The target was a leucine-rich repeat-containing N-terminal plant-type domain-containing protein from Citrus unshiu, possibly just one domain of it.

Target sequence: MSSILDIRLTNNRLSGELPKNICNYLPYLKALFLDKNMLHGKIPSALSKCKQLQQLNLQFNNLSGAIPKEIGNLTMLKGIYLEYNKLHSEIPHEIANLRI

Its binding site comprised I67 and most of the stretch from K78 to I100, including a short strand around I80, loops carrying E83 and I91, and a helical segment around A96. The binder was a nanobody.

Starting sequence: QVQLQESGGGLVMTGGSLRLSCAVSGRIFDRYVMAWFRQAPGKEREFVSGMSPTGGFTYSADSVKDRFTISRDKTKNTVYLQMNSLKPEDTAVYYCAAAKSRGGIFSVGEDDYDYWGQGTQVTVSS

In silico complex, binder last:
């Protein structure tokens, strides 16, 4: 369980909110693809606890609120895909400083 | 190839407004991060404002936050910088820049931008 590196559930009609505790159970997660689902609610700041994360794709959902500043702590990110949601358009300084 | 040409600069009084335009040759929607940079006399070129390839996300430097707004006109392939409440410290040459997207989020670092315009002068007088 804790050794899982990839979650790839693109286009799976998933609903509800992103679990705040996903990184507690999956500390080595490198890729999280949940794009093209029906997720709502906010992106949890605790997602920054997945310190190995390299690919984050949450496009094409119903996510709302601001992108959490804490996502900028994910310095291993190589791709972050958040468009086509209901997120606030201005992104935090911490996200803008990520080199991708 | 992407070619960029800025326009709309000029002289304006403190508290005034200007809109800069960046005409883009080539296809930029969904493919390029776009940003404005500026360089005041004797200073390093600095990031002003940028937007993601689709235009859905933006970021502006703290010094211009709430006064400057980056936007685009998809029908004319043009990127804008609306500058309100201008101050003498906004005096600079303003550059439009573009980079191919590698993950959908833009950078404040000028070294990440591959294409640059020639610049347009903005002068804000007291």

All structures and outcomes here came from computational prediction and scoring of the interface, not from measurement. Residues were numbered sequentially along each chain, without an antibody scheme.

Initially, the binder's CDR2 loop lay against target E83 and the segment around I91, while CDR3 reached target I80 and I100. Each variant was made from, and compared with, the best design so far, called the baseline.

F57V in CDR2 with S107Q in CDR3 came out far behind in the prediction. Binder F57 had rested against target I67, L82, E83, L87, S89 and I91, whereas S107 only grazed target A96. Valine may have been too short for that largely hydrophobic patch, but the variant could not be placed reliably, and neither change was isolated.

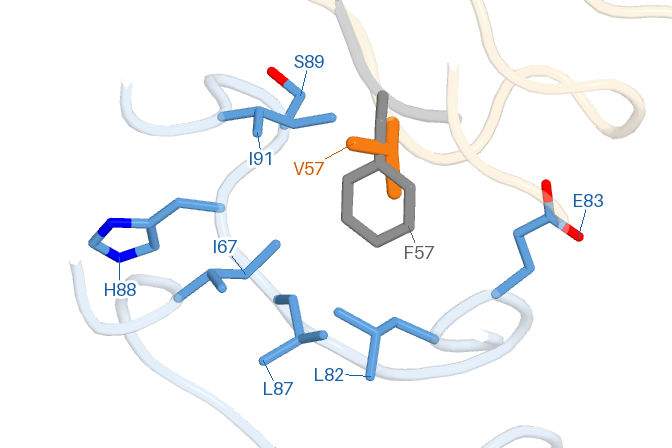
F57V is shown near target I67, L82 and I91, with the old side chain gray, the new one orange and target residues blue. Only one of the repeated predictions is pictured each time, with dashes for its possible hydrogen bonds; some don't hold up in repeat predictions, and the text doesn't count them.

The calculation disfavored T54S in CDR2 with G103F in CDR3. Binder T54 had hydrogen-bonded to target E83 and touched Y84, while G103 paired backbone to backbone with target I80. Glycine allows conformations that phenylalanine resists, so that pairing may have suffered, though no dependable structure emerged to show it.

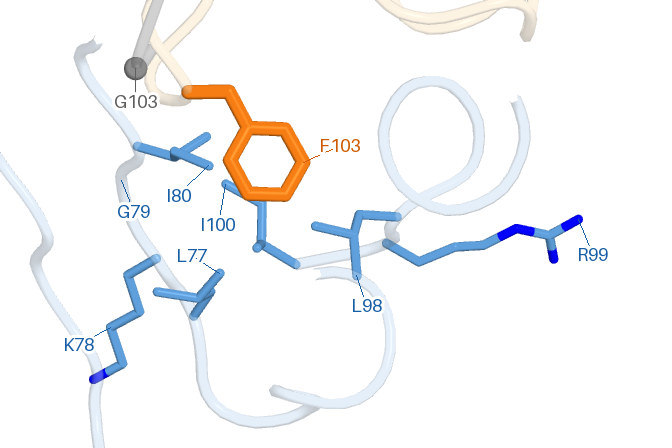
G103F is shown beside target G79, I80 and I100.

S52I in CDR2 with V108Y in CDR3 was far inferior by the score. Isoleucine lacked the hydroxyl through which binder S52 had bonded to target E83, and tyrosine added bulk where V108 had brushed target A96 and N97. Either could have contributed, and the binder's position became uncertain.

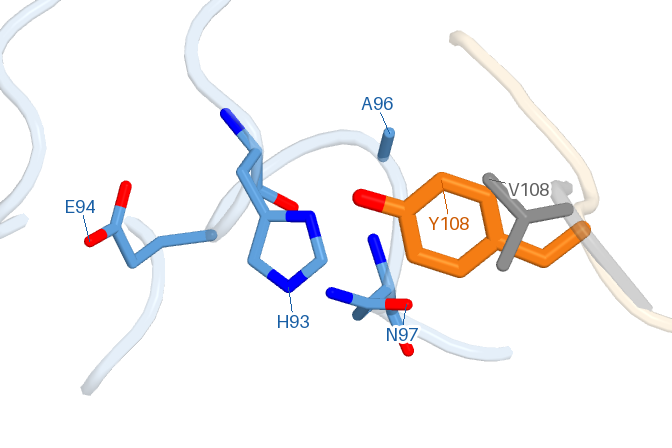
V108Y is shown near target A96 and N97, with the variant laid onto the earlier design's pose.

Combining F57Y with the CDR3 change D112S put the design behind in the prediction. Binder D112 had no consistent partner, while tyrosine added a hydroxyl to the ring lying against target L82 and I91. Burying an unpaired polar group is costly, which offered a possible explanation, but the new contacts were unresolved.

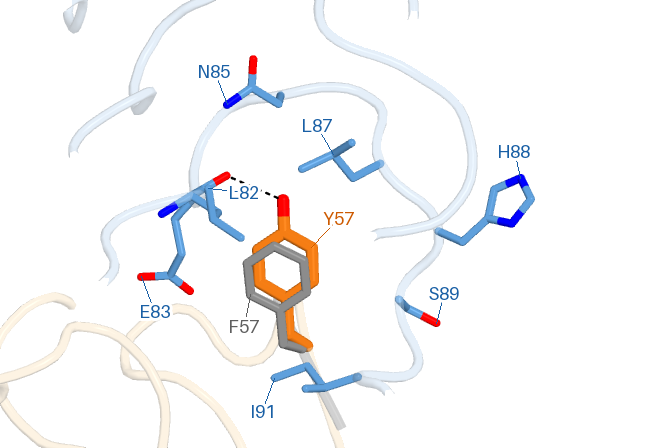
F57Y is shown among target L82, L87 and I91.

T54S together with F57Y was strongly disfavored by the calculation. The binder lost a methyl group beside target E83 and Y84 and again gained the ring hydroxyl, with no reliable arrangement resulting. Both tyrosine variants had lost ground, casting suspicion on that residue, although each carried a second change.

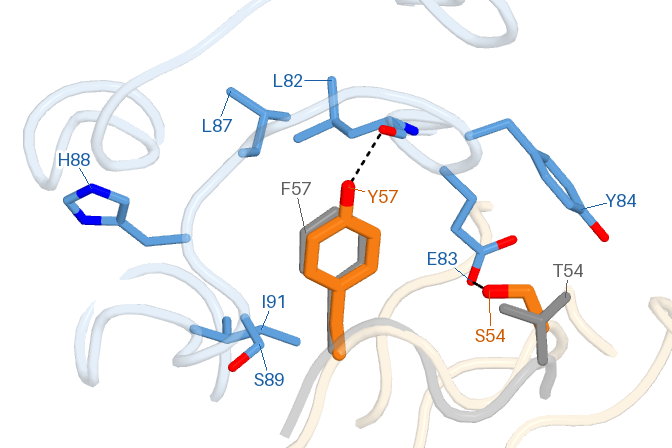
F57Y and T54S are shown with target E83, Y84 and I91.

G56S, alone in CDR2, came out ahead in the prediction and became the baseline. Glycine had only skimmed target S89, whereas serine formed a hydrogen bond to target E83, joining binder S52 and T54. A carboxylate can accept several hydrogen bonds, so another small donor probably helped satisfy it.

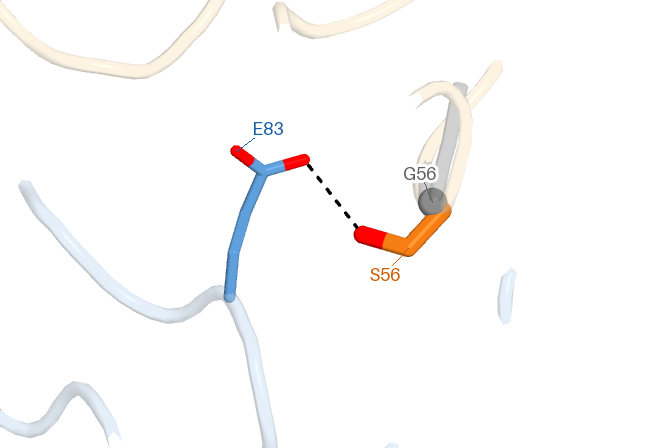
G56S is shown with target E83.

By the score, I105K in CDR3 was far inferior. Isoleucine had made a hydrophobic contact with target I80, and the lysine variant found no convincing placement. A charge was probably hard to accommodate against that nonpolar side chain.

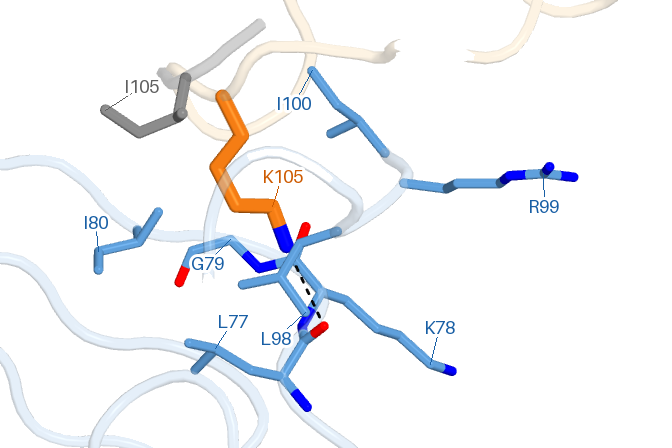
I105K is shown near target I80, L98 and I100.

V33L in CDR1 was disfavored by the calculation. Neither side chain touched the target consistently, although binder F106 gained a contact with target A96. The contacts did not explain the loss.

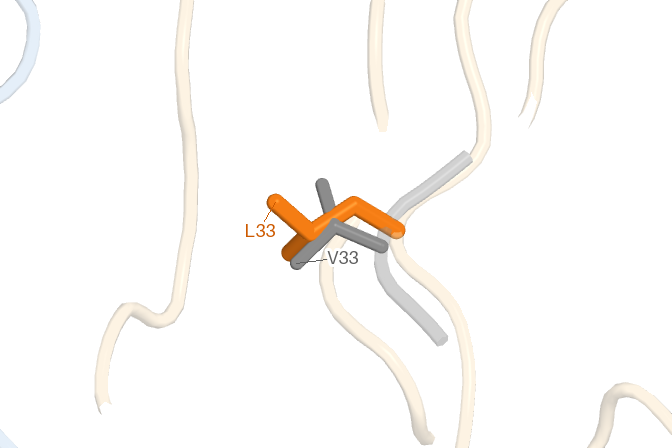
V33L is shown with no target residue close enough to draw.

The neighboring CDR2 changes F57L and T58W were superior by the score, and both joined the baseline. Leucine covered less than phenylalanine but retained target L82, S89 and I91. Tryptophan preserved the backbone hydrogen bonds to target S89 and I91, added another bond to S89, and lay against S89 and E90. Binder S52 also gained packing against target E83. The indole's broad face and polar NH may have outweighed the contacts lost next door, but the credit belonged to the pair.

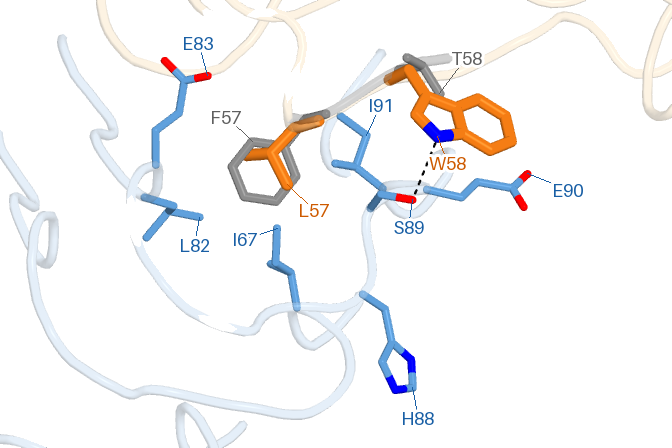
F57L and T58W are shown with target L82, S89, E90 and I91.

The calculation favored F106V in CDR3, and it was carried forward. Phenylalanine had pressed against target I91, while valine made only glancing contact with I91, I95 and A96. However, binder V108 gained a backbone hydrogen bond with target A96 and packing against N97. Removing bulk apparently let a neighboring part of the loop settle onto the helix.

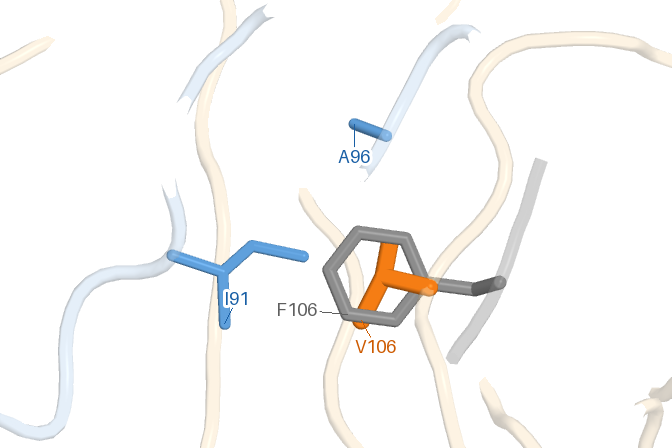
F106V is shown beside target I91 and A96.

T54S with I105K came out behind in the prediction. Binder S54 kept the hydrogen bonds to target E83 but no longer packed against it. K105 retained isoleucine's contacts with target I80 and I95, reached L98 and I100, and bonded to the backbone of I95, A96 and L98. Those extra bonds may not have repaid the cost of taking a charge out of water.

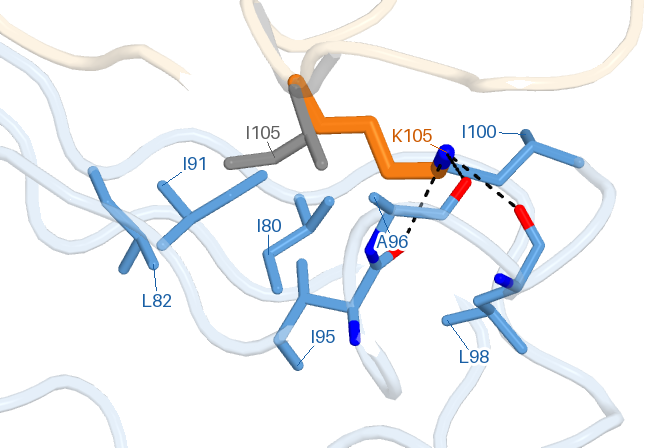
I105K is shown among target I80, I95, A96 and L98.

I105K alone, on the same baseline, was strongly disfavored by the calculation. Lysine left target I80 and I95 for L98 and I100, bonding to the L98 backbone, and binder W58 lost a hydrogen bond to target S89. Every lysine variant here had fallen behind, suggesting that the position needed an uncharged, hydrophobic side chain.

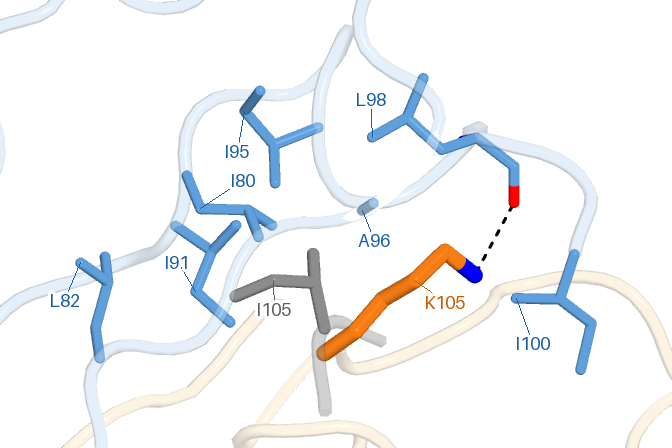
I105K is shown with target I80, I95, L98 and I100.

L57F with I105F proved far inferior by the score. Both rings touched more of the target than the residues they replaced, and both reached target I67, L82 and I91. Meanwhile, binder S56 lost its hydrogen bond to target E83, S52 lost its packing there, and W58 lost a bond to target S89. Two large rings may have crowded one patch and displaced the surrounding polar contacts.

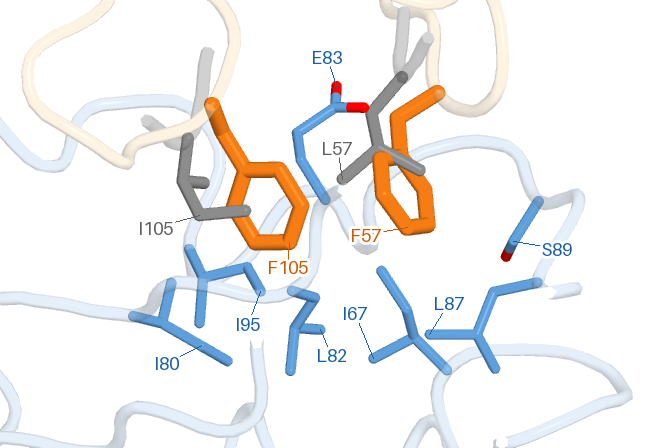
L57F and I105F are shown around target I67, I80, L82 and I95.

G103A with G104A in CDR3 came out about level in the prediction, so the baseline kept its glycines. In place of faint contacts, binder A103 made a backbone hydrogen bond with target I80 and touched I100, while A104 leaned on target Y81. The methyl groups seemed tolerated, but their contacts brought no clear benefit.

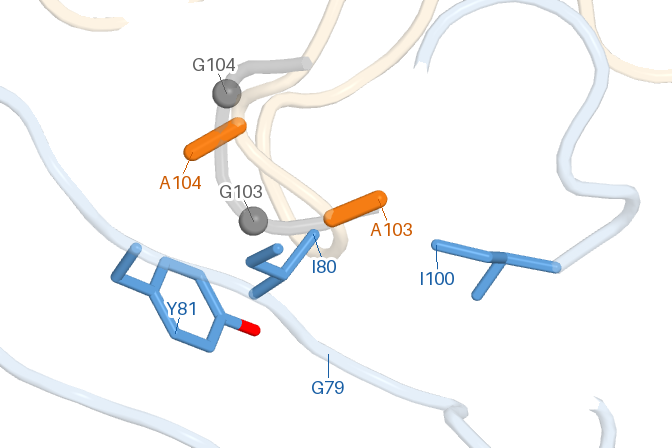
G103A and G104A are shown beside target I80, Y81 and I100.

The calculation strongly disfavored D30F in CDR1 with L57D. Binder D30 had lightly touched target Y84, while L57 had sat against target I67, S89 and I91. No trustworthy complex was obtained. Placing a carboxylate on that hydrophobic patch, near the target's acidic E83, was a plausible cause, though D30F could have contributed.

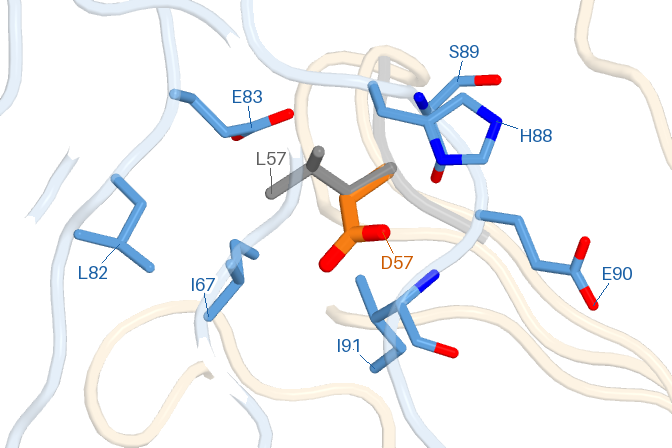
L57D is shown near target I67, E83 and I91, with the variant laid onto the earlier design's pose.

T54S by itself was about equal by the score and was not kept. Serine preserved the hydrogen bonds to target E83 and the contact with Y84, giving up only the packing against E83. The hydroxyl therefore seemed more important than the methyl, and the earlier losses involving T54S probably arose from its partner changes or the combinations.

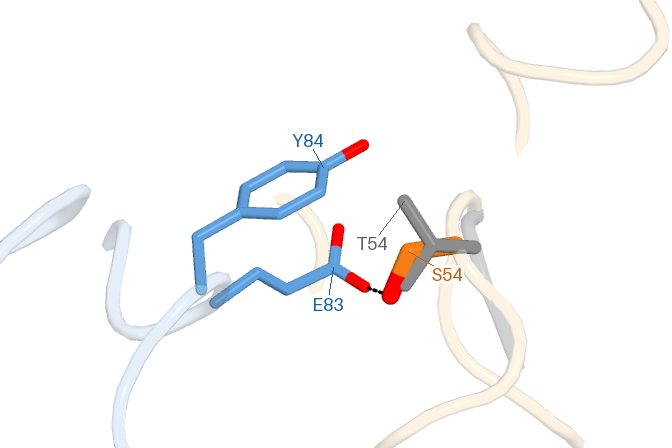
T54S is shown with target E83 and Y84.

R102V in CDR3 was neither favored nor disfavored by the calculation, leaving the baseline unchanged. Arginine had loosely approached target K78, G79, I80 and I100, and valine merely brushed I100. The arginine apparently offered little net benefit.

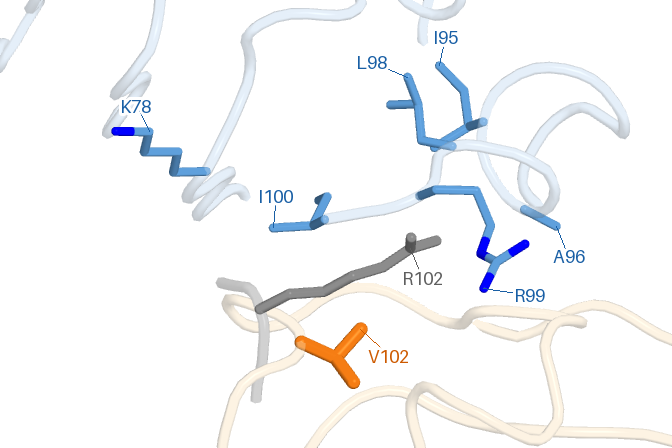
R102V is shown near target K78 and I100.

R102E with V106F fell far behind in the prediction. Binder E102 exchanged arginine's loose contacts for a backbone hydrogen bond to target Y81, F106 returned to target I91, and binder G103 regained its backbone pairing with target I80. These gains did not explain the result. Reversing the favorable F106V was a likely cost, but the charge reversal could also have mattered.

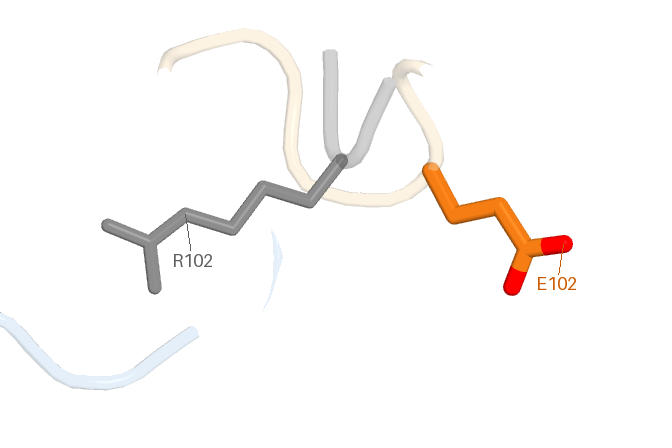
R102E is shown with the old binder laid onto the new pose and no target residue close enough to draw.

R102K with D112T was favored by the calculation and became the baseline. Binder K102 replaced arginine's faint contacts with a backbone pairing to target I80 and packing against I100. T112 met target R99 and I100, where aspartate had lacked a steady partner. Binder S107 also bonded to the backbone of target L98, and binder D111 formed a salt bridge with target R99. CDR3 seemed to fit more closely as a whole, although neither change was tested alone.

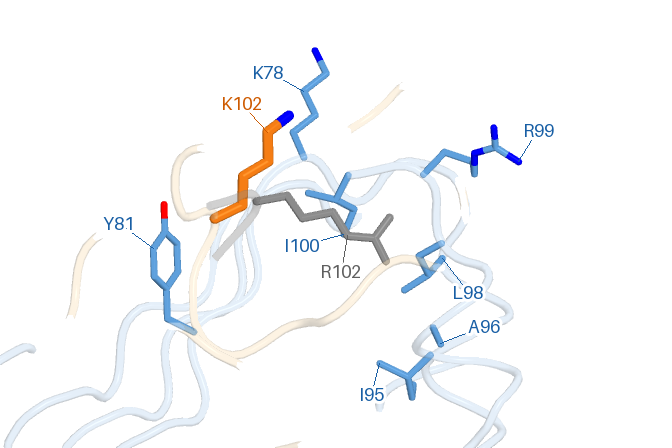
R102K is shown with target K78, Y81, R99 and I100.

That variant was the best overall, far ahead of the start in the prediction and with a confidently modelled interface. It carried G56S, F57L, T58W, R102K, F106V and D112T.

Final sequence: QVQLQESGGGLVMTGGSLRLSCAVSGRIFDRYVMAWFRQAPGKEREFVSGMSPTGSLWYSADSVKDRFTISRDKTKNTVYLQMNSLKPEDTAVYYCAAAKSKGGIVSVGEDTYDYWGQGTQVTVSS

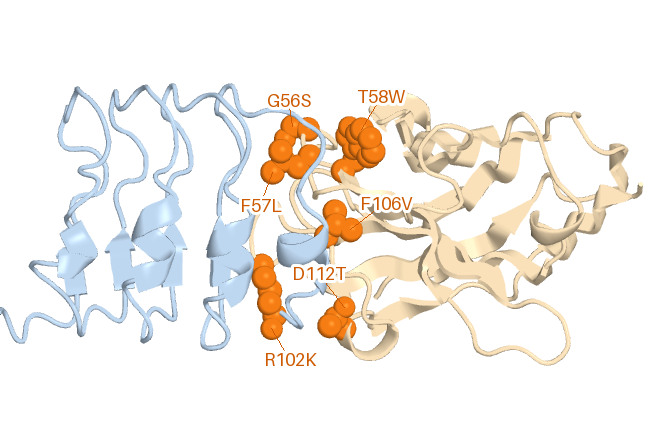
The whole final complex is shown with the target pale blue, the binder pale orange and side chains that differ from the start as orange spheres.

Against this target, the predictions favored small hydroxyl side chains at binder positions 52, 54 and 56 around target E83, with either serine or threonine serving at 54. They favored leucine at 57 together with tryptophan at 58, whose backbone paired with target S89 and I91, while binder Y59 covered target I91, P92, H93 and A96. In CDR3, the preferred arrangement had isoleucine at 105 against target I80 and I95, a compact valine at 106, and V108 on the target helix. Lysine at 102 with threonine at 112 accompanied closer contact around target R99 and I100, including the salt bridge from binder D111.

The predictions argued against lysine at binder position 105, phenylalanine at 106 and leucine at 33. Less certainly, because the changes came in pairs, they disfavored valine, tyrosine or aspartate at 57, and aromatic rings at both 57 and 105. Overall, they favored hydrophobic side chains of moderate size on the patch around target I80 and I91, with the surrounding hydrogen bonds left intact.